Researcher: The target is a bacterial PAAR domain-containing protein: MTGNRQLYFHFLNYFPVVNKSEVKIMPGIVCLGDATTHGGKVITATSTLFINGIQVALVGDLVSCPKHGVNPIQEGDPTATEKGRNVVVNHCQCACGCRVISSQPENSIES

The starting nanobody, numbered sequentially along its chain, is: EVQLVESGGGLVQPGGSLTLSCAASGFTFPIPVLAWYRQAPGKKRELVAGIDDDGNTGYMDSVKGRFTISRDNAKNSVYLQMNSLRAEDTAVYYCAAYLVGPRSTEYWGQGTLVTVSS

Computed backbone of the complex, before any changes:
Amino acid sequence: MTGNRQLYFHFLNYFPVVNKSEVKIMPGIVCLGDATTHGGKVITATSTLFINGIQVALVGDLVSCPKHGVNPIQEGDPTATEKGRNVVVNHCQCACGCRVISSQPENSIES
Amino acid sequence: EVQLVESGGGLVQPGGSLTLSCAASGFTFPIPVLAWYRQAPGKKRELVAGIDDDGNTGYMDSVKGRFTISRDNAKNSVYLQMNSLRAEDTAVYYCAAYLVGPRSTEYWGQGTLVTVSS
Repeated sequence: MTGNRQLYFHFLNYFPVVNKSEVKIMPGIVCLGDATTHGGKVITATSTLFINGIQVALVGDLVSCPKHGVNPIQEGDPTATEKGRNVVVNHCQCACGCRVISSQPENSIES
Repeated sequence: EVQLVESGGGLVQPGGSLTLSCAASGFTFPIPVLAWYRQAPGKKRELVAGIDDDGNTGYMDSVKGRFTISRDNAKNSVYLQMNSLRAEDTAVYYCAAYLVGPRSTEYWGQGTLVTVSS
């Protein structure tokens, strides 16, 4: 049963499971200063949330892209919001087409 | 004590030009990220143009080639040159400043109305 879920994940064929707190597997959260696939970085973070002392980015926060300049992050996790703005997670897309790369532990799982 | 004040809005004919200015006071210089946003009636506020402290700029697609953002750090100001104005550019334009540090902080001006009458 290899097609299961991932749900997270990483121990493929492992399951959900279910009512353990570990079942709430969160994608890596994107914070101020995190990189993008075009070699840019997240340059604003306007949430009140912090991971390891670094502020969490929300949809609408800005990246500076060497190819495309300053532009907004357009995707976020719809299950995690602050004041109607989704929290940005690994691989979320920016208006310029690049994707943000979370500095949090989940990055290594998606490679 | 921290303040952003926009100016330069007004009524203009289609095809015309305006320069918006935003004077910043109370900030430590230079401000890391400056941007112009706009909000038309019934629409969400959207980024029009942004500029970082390295001079990198970015524009929304509908204004690219027509609008230019610039900053003058000696005057603590950011500008938006708007050319070839269209009716759909009618909106309240807001200046925003973002401070980067242990806690990122955003500041907004009160807005300046641009009306493009056809």

Modeller: All the structures and shifts in binding discussed here come from prediction, not measurement.

Researcher: The first step is Gly58→Gln in the binder's CDR2, where the glycine just grazes target His68, Gly69 and Val70. What happens?

Modeller: Predicted affinity is far lower than for the starting design, and no reliable bound arrangement emerges. Glycine has no side chain, so it may allow a close approach that glutamine obstructs.

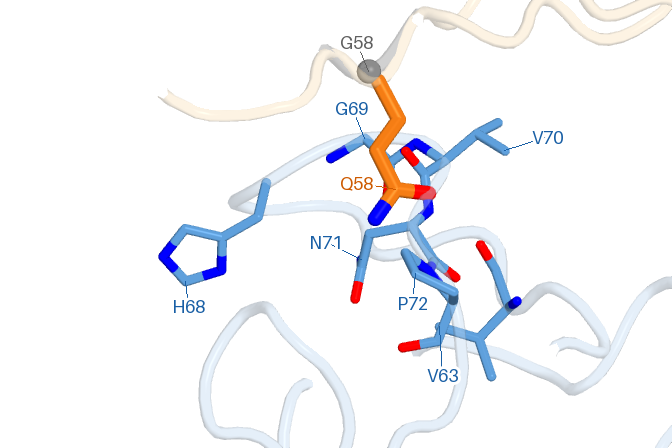
Gly58→Gln is laid onto the earlier pose, with the old residue gray, the new side chain orange and target residues, including His68 to Pro72, blue. Only one of the repeated predictions is pictured each time, with dashes for its possible hydrogen bonds; a bond that most other predictions lack is treated as absent in the text.

Researcher: What about Gly58→Leu, a hydrophobic side chain beside the same target residues?

Modeller: The calculation strongly disfavors it too, and cannot place the binder with confidence. Polar and nonpolar replacements fare alike, which suggests a problem of space.

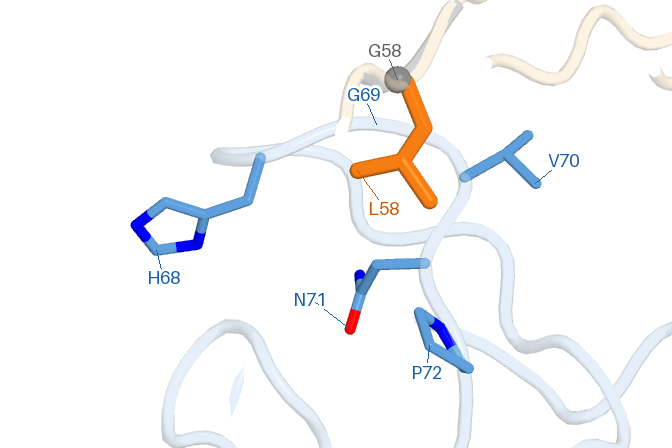
Gly58→Leu is overlaid on the earlier pose beside target His68 to Pro72.

Researcher: In CDR3, binder Glu106 rests against target Thr46. How does Glu106→Lys fare?

Modeller: Computed binding goes down, so the starting design remains the incumbent, the best so far. The variant's placement is uncertain. Lysine may fit less well against the threonine, but contact with an uncharged residue doesn't explain a preference for either charge.

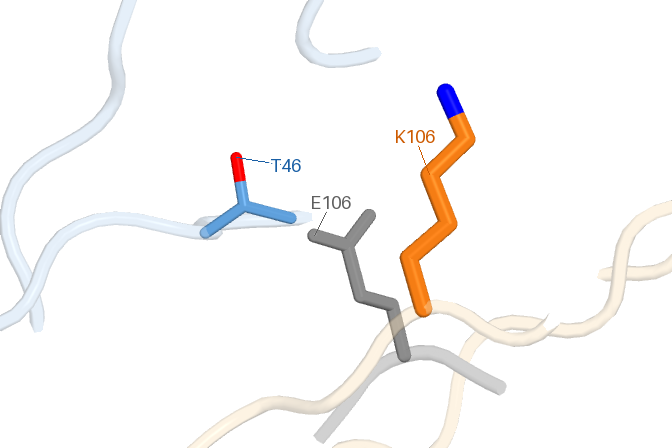
Glu106→Lys appears with target Thr46.

Researcher: Thr57 in CDR2 shares a backbone-to-backbone hydrogen bond with target Val70. What does Thr57→Gln do?

Modeller: The modelled interaction gets stronger, and this variant becomes the incumbent. Gln57 only brushes target His68, Gly69 and Val70, and the backbone bond is no longer seen, so the contacts don't account for the gain.

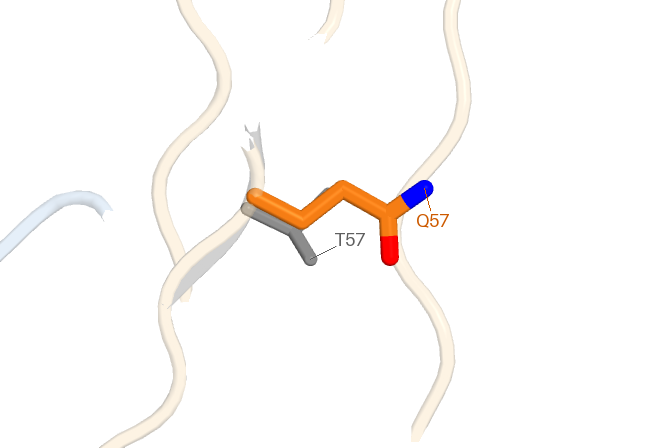
Thr57→Gln is shown with no target residue near enough to be drawn.

Researcher: Also in CDR2, Asp52 hydrogen-bonds to target Ser64. And Asp52→Lys?

Modeller: That is computed to be highly unfavorable, with no dependable pose. Aspartate can accept a hydrogen bond from the serine hydroxyl. Lysine is longer, positive and a donor, so it probably cannot reproduce that pairing.

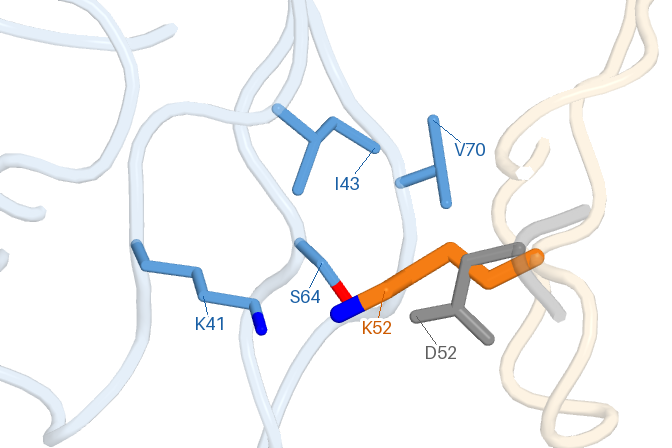
Asp52→Lys is set on the earlier pose with target Lys41, Ile43, Ser64 and Val70.

Researcher: Pro102 in CDR3 makes glancing contact with target Phe50 and Gly53. What follows from Pro102→Arg?

Modeller: Predicted affinity is much lower, and the complex is poorly defined. Proline restricts the backbone, so it may shape CDR3 for its neighbours' contacts. Arginine's bulk or charge could also be responsible.

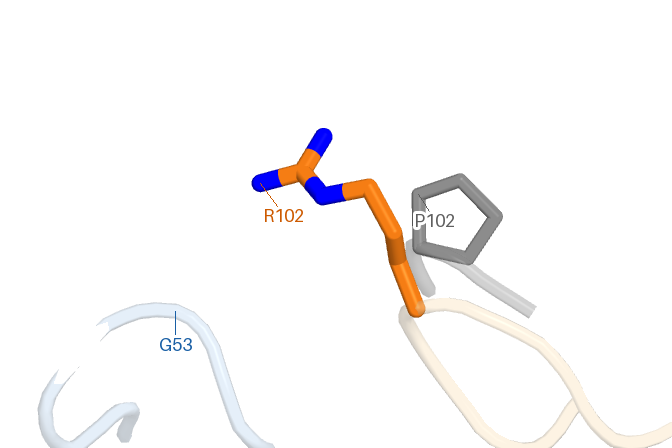
Pro102→Arg is drawn near target Gly53.

Researcher: Back at binder Glu106, which lies against target Thr46, what does Glu106→Asn give?

Modeller: A much weaker modelled interaction, without a trustworthy pose. Asparagine is shorter and may not reach the threonine. This neutral replacement is a larger setback than lysine was, albeit on a different incumbent, so charge alone seems an inadequate explanation.

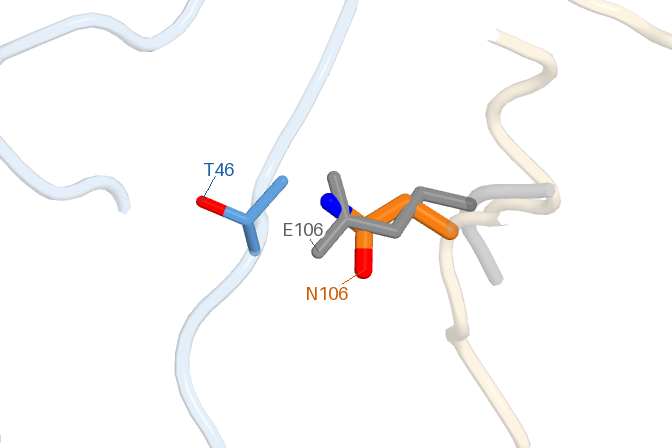
Glu106→Asn is shown beside target Thr46.

Researcher: The incumbent's Gln57 lightly touches target His68, Gly69 and Val70. How about Gln57→Tyr?

Modeller: Computed binding drops sharply, and glutamine stays. There is no secure pose to interpret, but a rigid aromatic ring may be harder to accommodate here than either threonine or flexible glutamine.

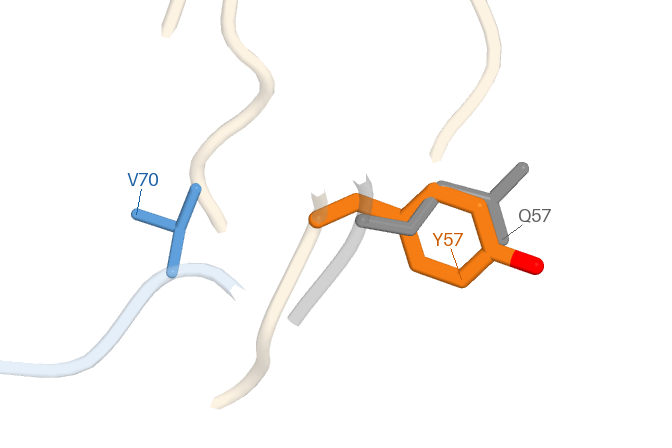
Gln57→Tyr appears next to target Val70.

Researcher: Asp54 in CDR2 has no consistent contact with the target. What is the result of Asp54→Ser?

Modeller: It is favored by the calculation, so Ser54 joins Gln57 in the incumbent. Serine makes no consistent contact either. Removing a negative charge near binder Asp52 and Asp53 might help the loop settle, but no contact supports that guess.

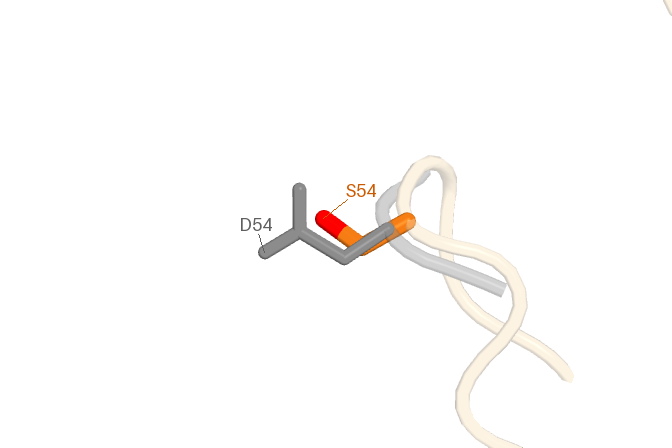
Asp54→Ser is shown without target residues, none being close enough to draw.

Researcher: Binder Gly58 still skims target His68, Gly69 and Val70. What happens with Gly58→Trp?

Modeller: Predicted affinity is far below the incumbent's, and the binder finds no convincing position. The largest side chain of all presumably meets the same lack of room as glutamine and leucine.

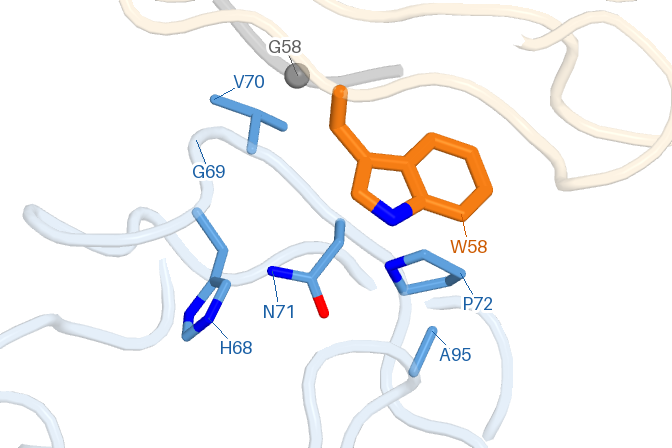
Gly58→Trp is drawn with target His68 to Pro72 and Ala95.

Researcher: Asn56 in CDR2 hydrogen-bonds to target Ser64 and to the backbone of target Cys65. How does Asn56→Asp compare?

Modeller: It is heavily disfavored by the calculation, leaving no reliable pose. The two side chains have nearly the same shape, but aspartate lacks the amide's hydrogen-bond donor. It also puts a second negative charge near target Ser64, already the partner of binder Asp52. Either could explain the loss.

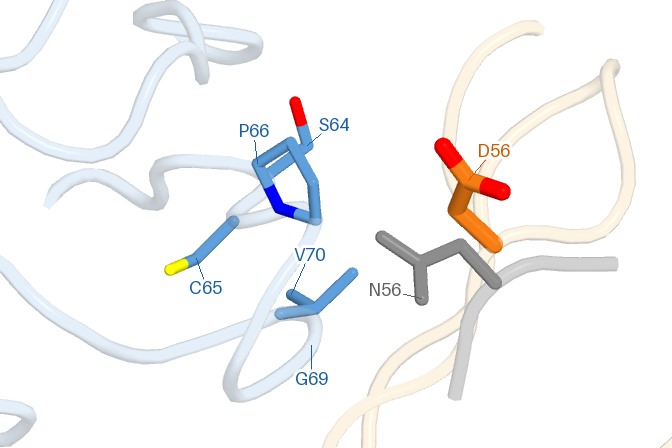
Asn56→Asp appears among target Ser64, Cys65, Pro66, Gly69 and Val70.

Researcher: Ser104 in CDR3 hydrogen-bonds to target Gln55 through both backbone and side chain. What about Ser104→Leu?

Modeller: Computed binding is essentially unchanged, and the incumbent keeps serine. Leucine retains the backbone bond, gives up the side-chain bond and nestles against target Leu32 and Thr44. The new nonpolar contact plausibly offsets the lost polar one.

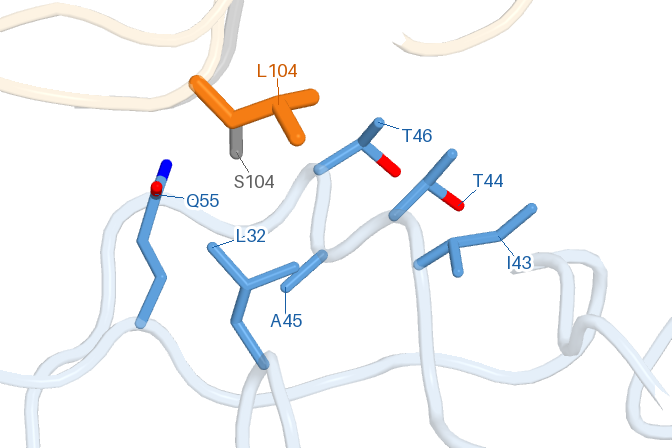
Ser104→Leu is shown with target Leu32, Ile43 to Thr46, and Gln55.

Researcher: The next step repeats Glu106→Asn, now with Ser54 in the binder and the glutamate still against target Thr46. What comes of it?

Modeller: Once more it is computed to be very unfavorable, with the placement unresolved. The preference for glutamate holds with either residue at binder position 54.

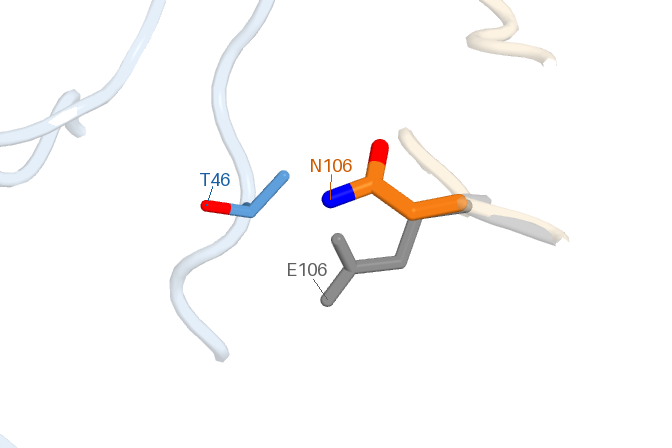
Glu106→Asn is superimposed on the earlier pose beside target Thr46.

Researcher: And Gly58→Ser, adding a small side chain where the binder grazes target His68, Gly69 and Val70?

Modeller: The modelled interaction gets far weaker, again with no clear pose. Since even serine is poorly tolerated, there may be no room for any side chain, or the backbone may need a conformation that glycine adopts most easily.

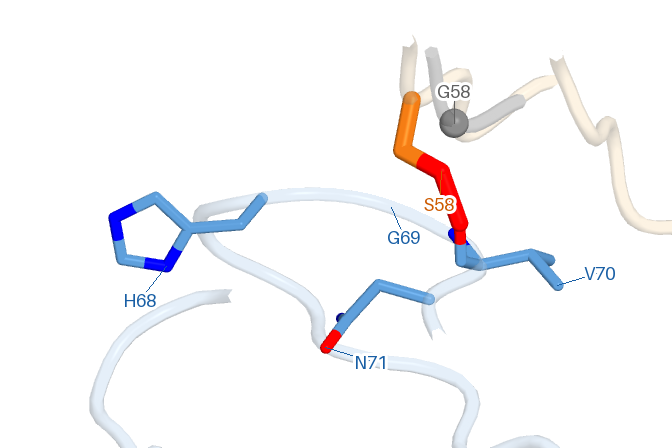
Gly58→Ser appears alongside target His68 to Asn71.

Researcher: In CDR1, binder Pro32 has no lasting target contact. What does Pro32→Asn bring?

Modeller: Predicted affinity is higher, and Asn32 is carried forward in the incumbent. It hydrogen-bonds to the backbone of target Ile43, while binder Tyr98 gains contact with target Leu62. The amide offers polar groups that proline lacks, and probably adds an anchor beside the patch where binder Val33 sits.

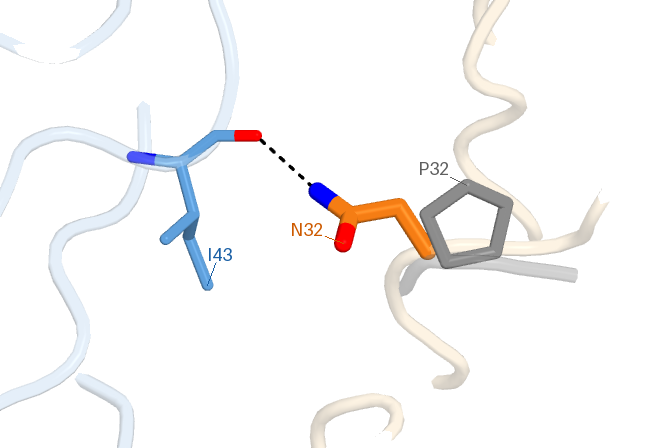
Pro32→Asn is drawn with target Ile43.

Researcher: Returning to binder Asp52 and its hydrogen bond to target Ser64, how does Asp52→Leu do?

Modeller: Computed binding goes down steeply. Leucine leans on target Ile43, but the binder shifts. Its Asn32 loses the bond to the target Ile43 backbone, its Asn56 loses the bond to target Ser64, and its Tyr98 leaves target Leu62. A hydrophobic contact apparently cannot replace a polar one that helps align the interface.

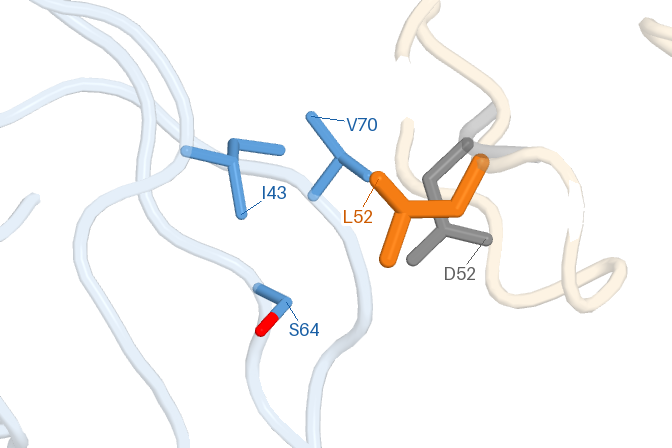
Asp52→Leu is shown with target Ile43, Ser64 and Val70.

Researcher: Gly50 in CDR2 is in faint contact with target Val70. What is the effect of Gly50→Glu?

Modeller: The calculation disfavors it by a wide margin and yields no credible pose. Glutamate would probably crowd the interface and bury a charge near the nonpolar target residues Leu62 and Val70.

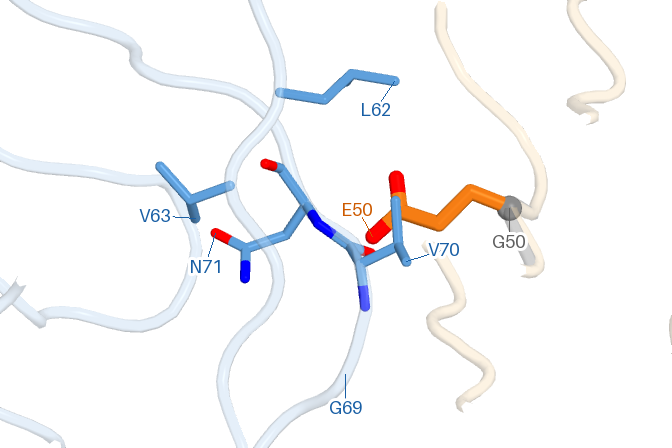
Gly50→Glu is placed on the earlier pose near target Leu62, Val63 and Gly69 to Asn71.

Researcher: What about Asp52→Gln, which puts a neutral amide in place of the binder carboxylate bonded to target Ser64?

Modeller: Predicted affinity is much lower. Glutamine settles against target Ile43, while binder Asn32 loses its bond to that residue's backbone and binder Asn56 loses its bonds to target Ser64 and Cys65. Together with lysine and leucine, this suggests that the site needs aspartate's short reach, its charge or both.

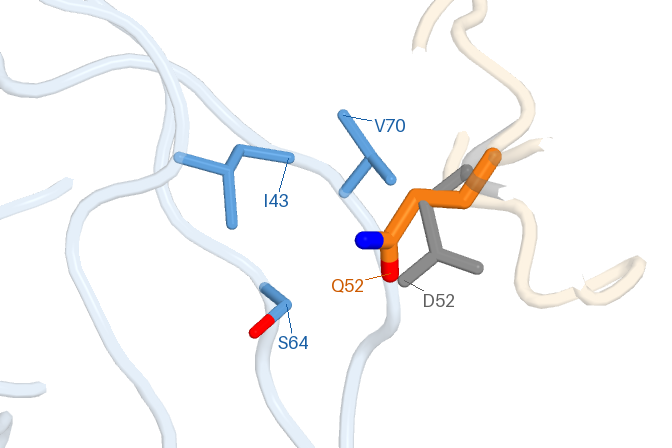
Asp52→Gln appears with target Ile43, Ser64 and Val70.

Researcher: Which design ranks highest overall?

Modeller: The one combining Thr57→Gln, Asp54→Ser and Pro32→Asn. The calculation favors it greatly over the start, though confidence in its predicted interface is only moderate.

Its sequence is: EVQLVESGGGLVQPGGSLTLSCAASGFTFPINVLAWYRQAPGKKRELVAGIDDSGNQGYMDSVKGRFTISRDNAKNSVYLQMNSLRAEDTAVYYCAAYLVGPRSTEYWGQGTLVTVSS

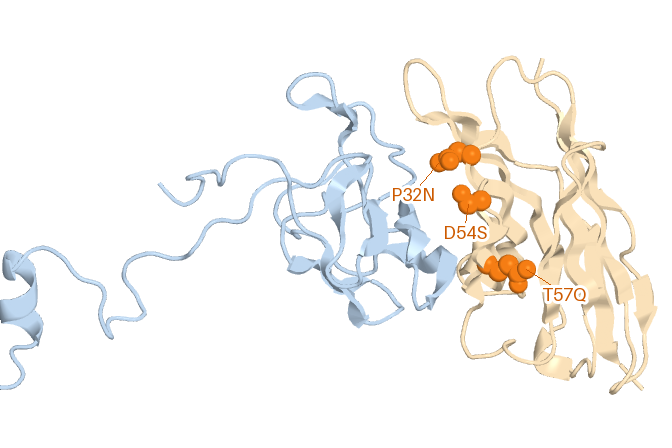
The whole final complex has the target in pale blue and the binder in pale orange, with binder side chains Asn32, Ser54 and Gln57 as orange spheres.

Researcher: So what does this target want from a binder?

Modeller: The predictions favor short, precisely matched polar side chains in CDR2: Asp52 bonding to target Ser64, and Asn56 to that serine and the target Cys65 backbone. In CDR1 they favor Asn32, which reaches the target Ile43 backbone.

Packing surrounds these bonds. Binder Val33 meets target Ile43 and Thr44, framework Leu47 meets target Asn71 and Pro72, binder Tyr98 covers target Thr44, Thr46 and Leu62, and binder Arg103 lies on target Phe50, though no step tests those positions. Against target Thr46, binder Glu106 is preferred to lysine or asparagine. Binder position 104 holds target Gln55 through its backbone and accepts serine or leucine. The binder's Ser54 and Gln57 are favored for reasons the contacts leave open.

The predictions argue against adding side chains at binder Gly50 or Gly58, replacing its Asp52, or giving it aspartate at 56, tyrosine at 57 or arginine at 102. A residue that scarcely touches this target is not necessarily free to change, since its small size or backbone shape may be what lets the other contacts form.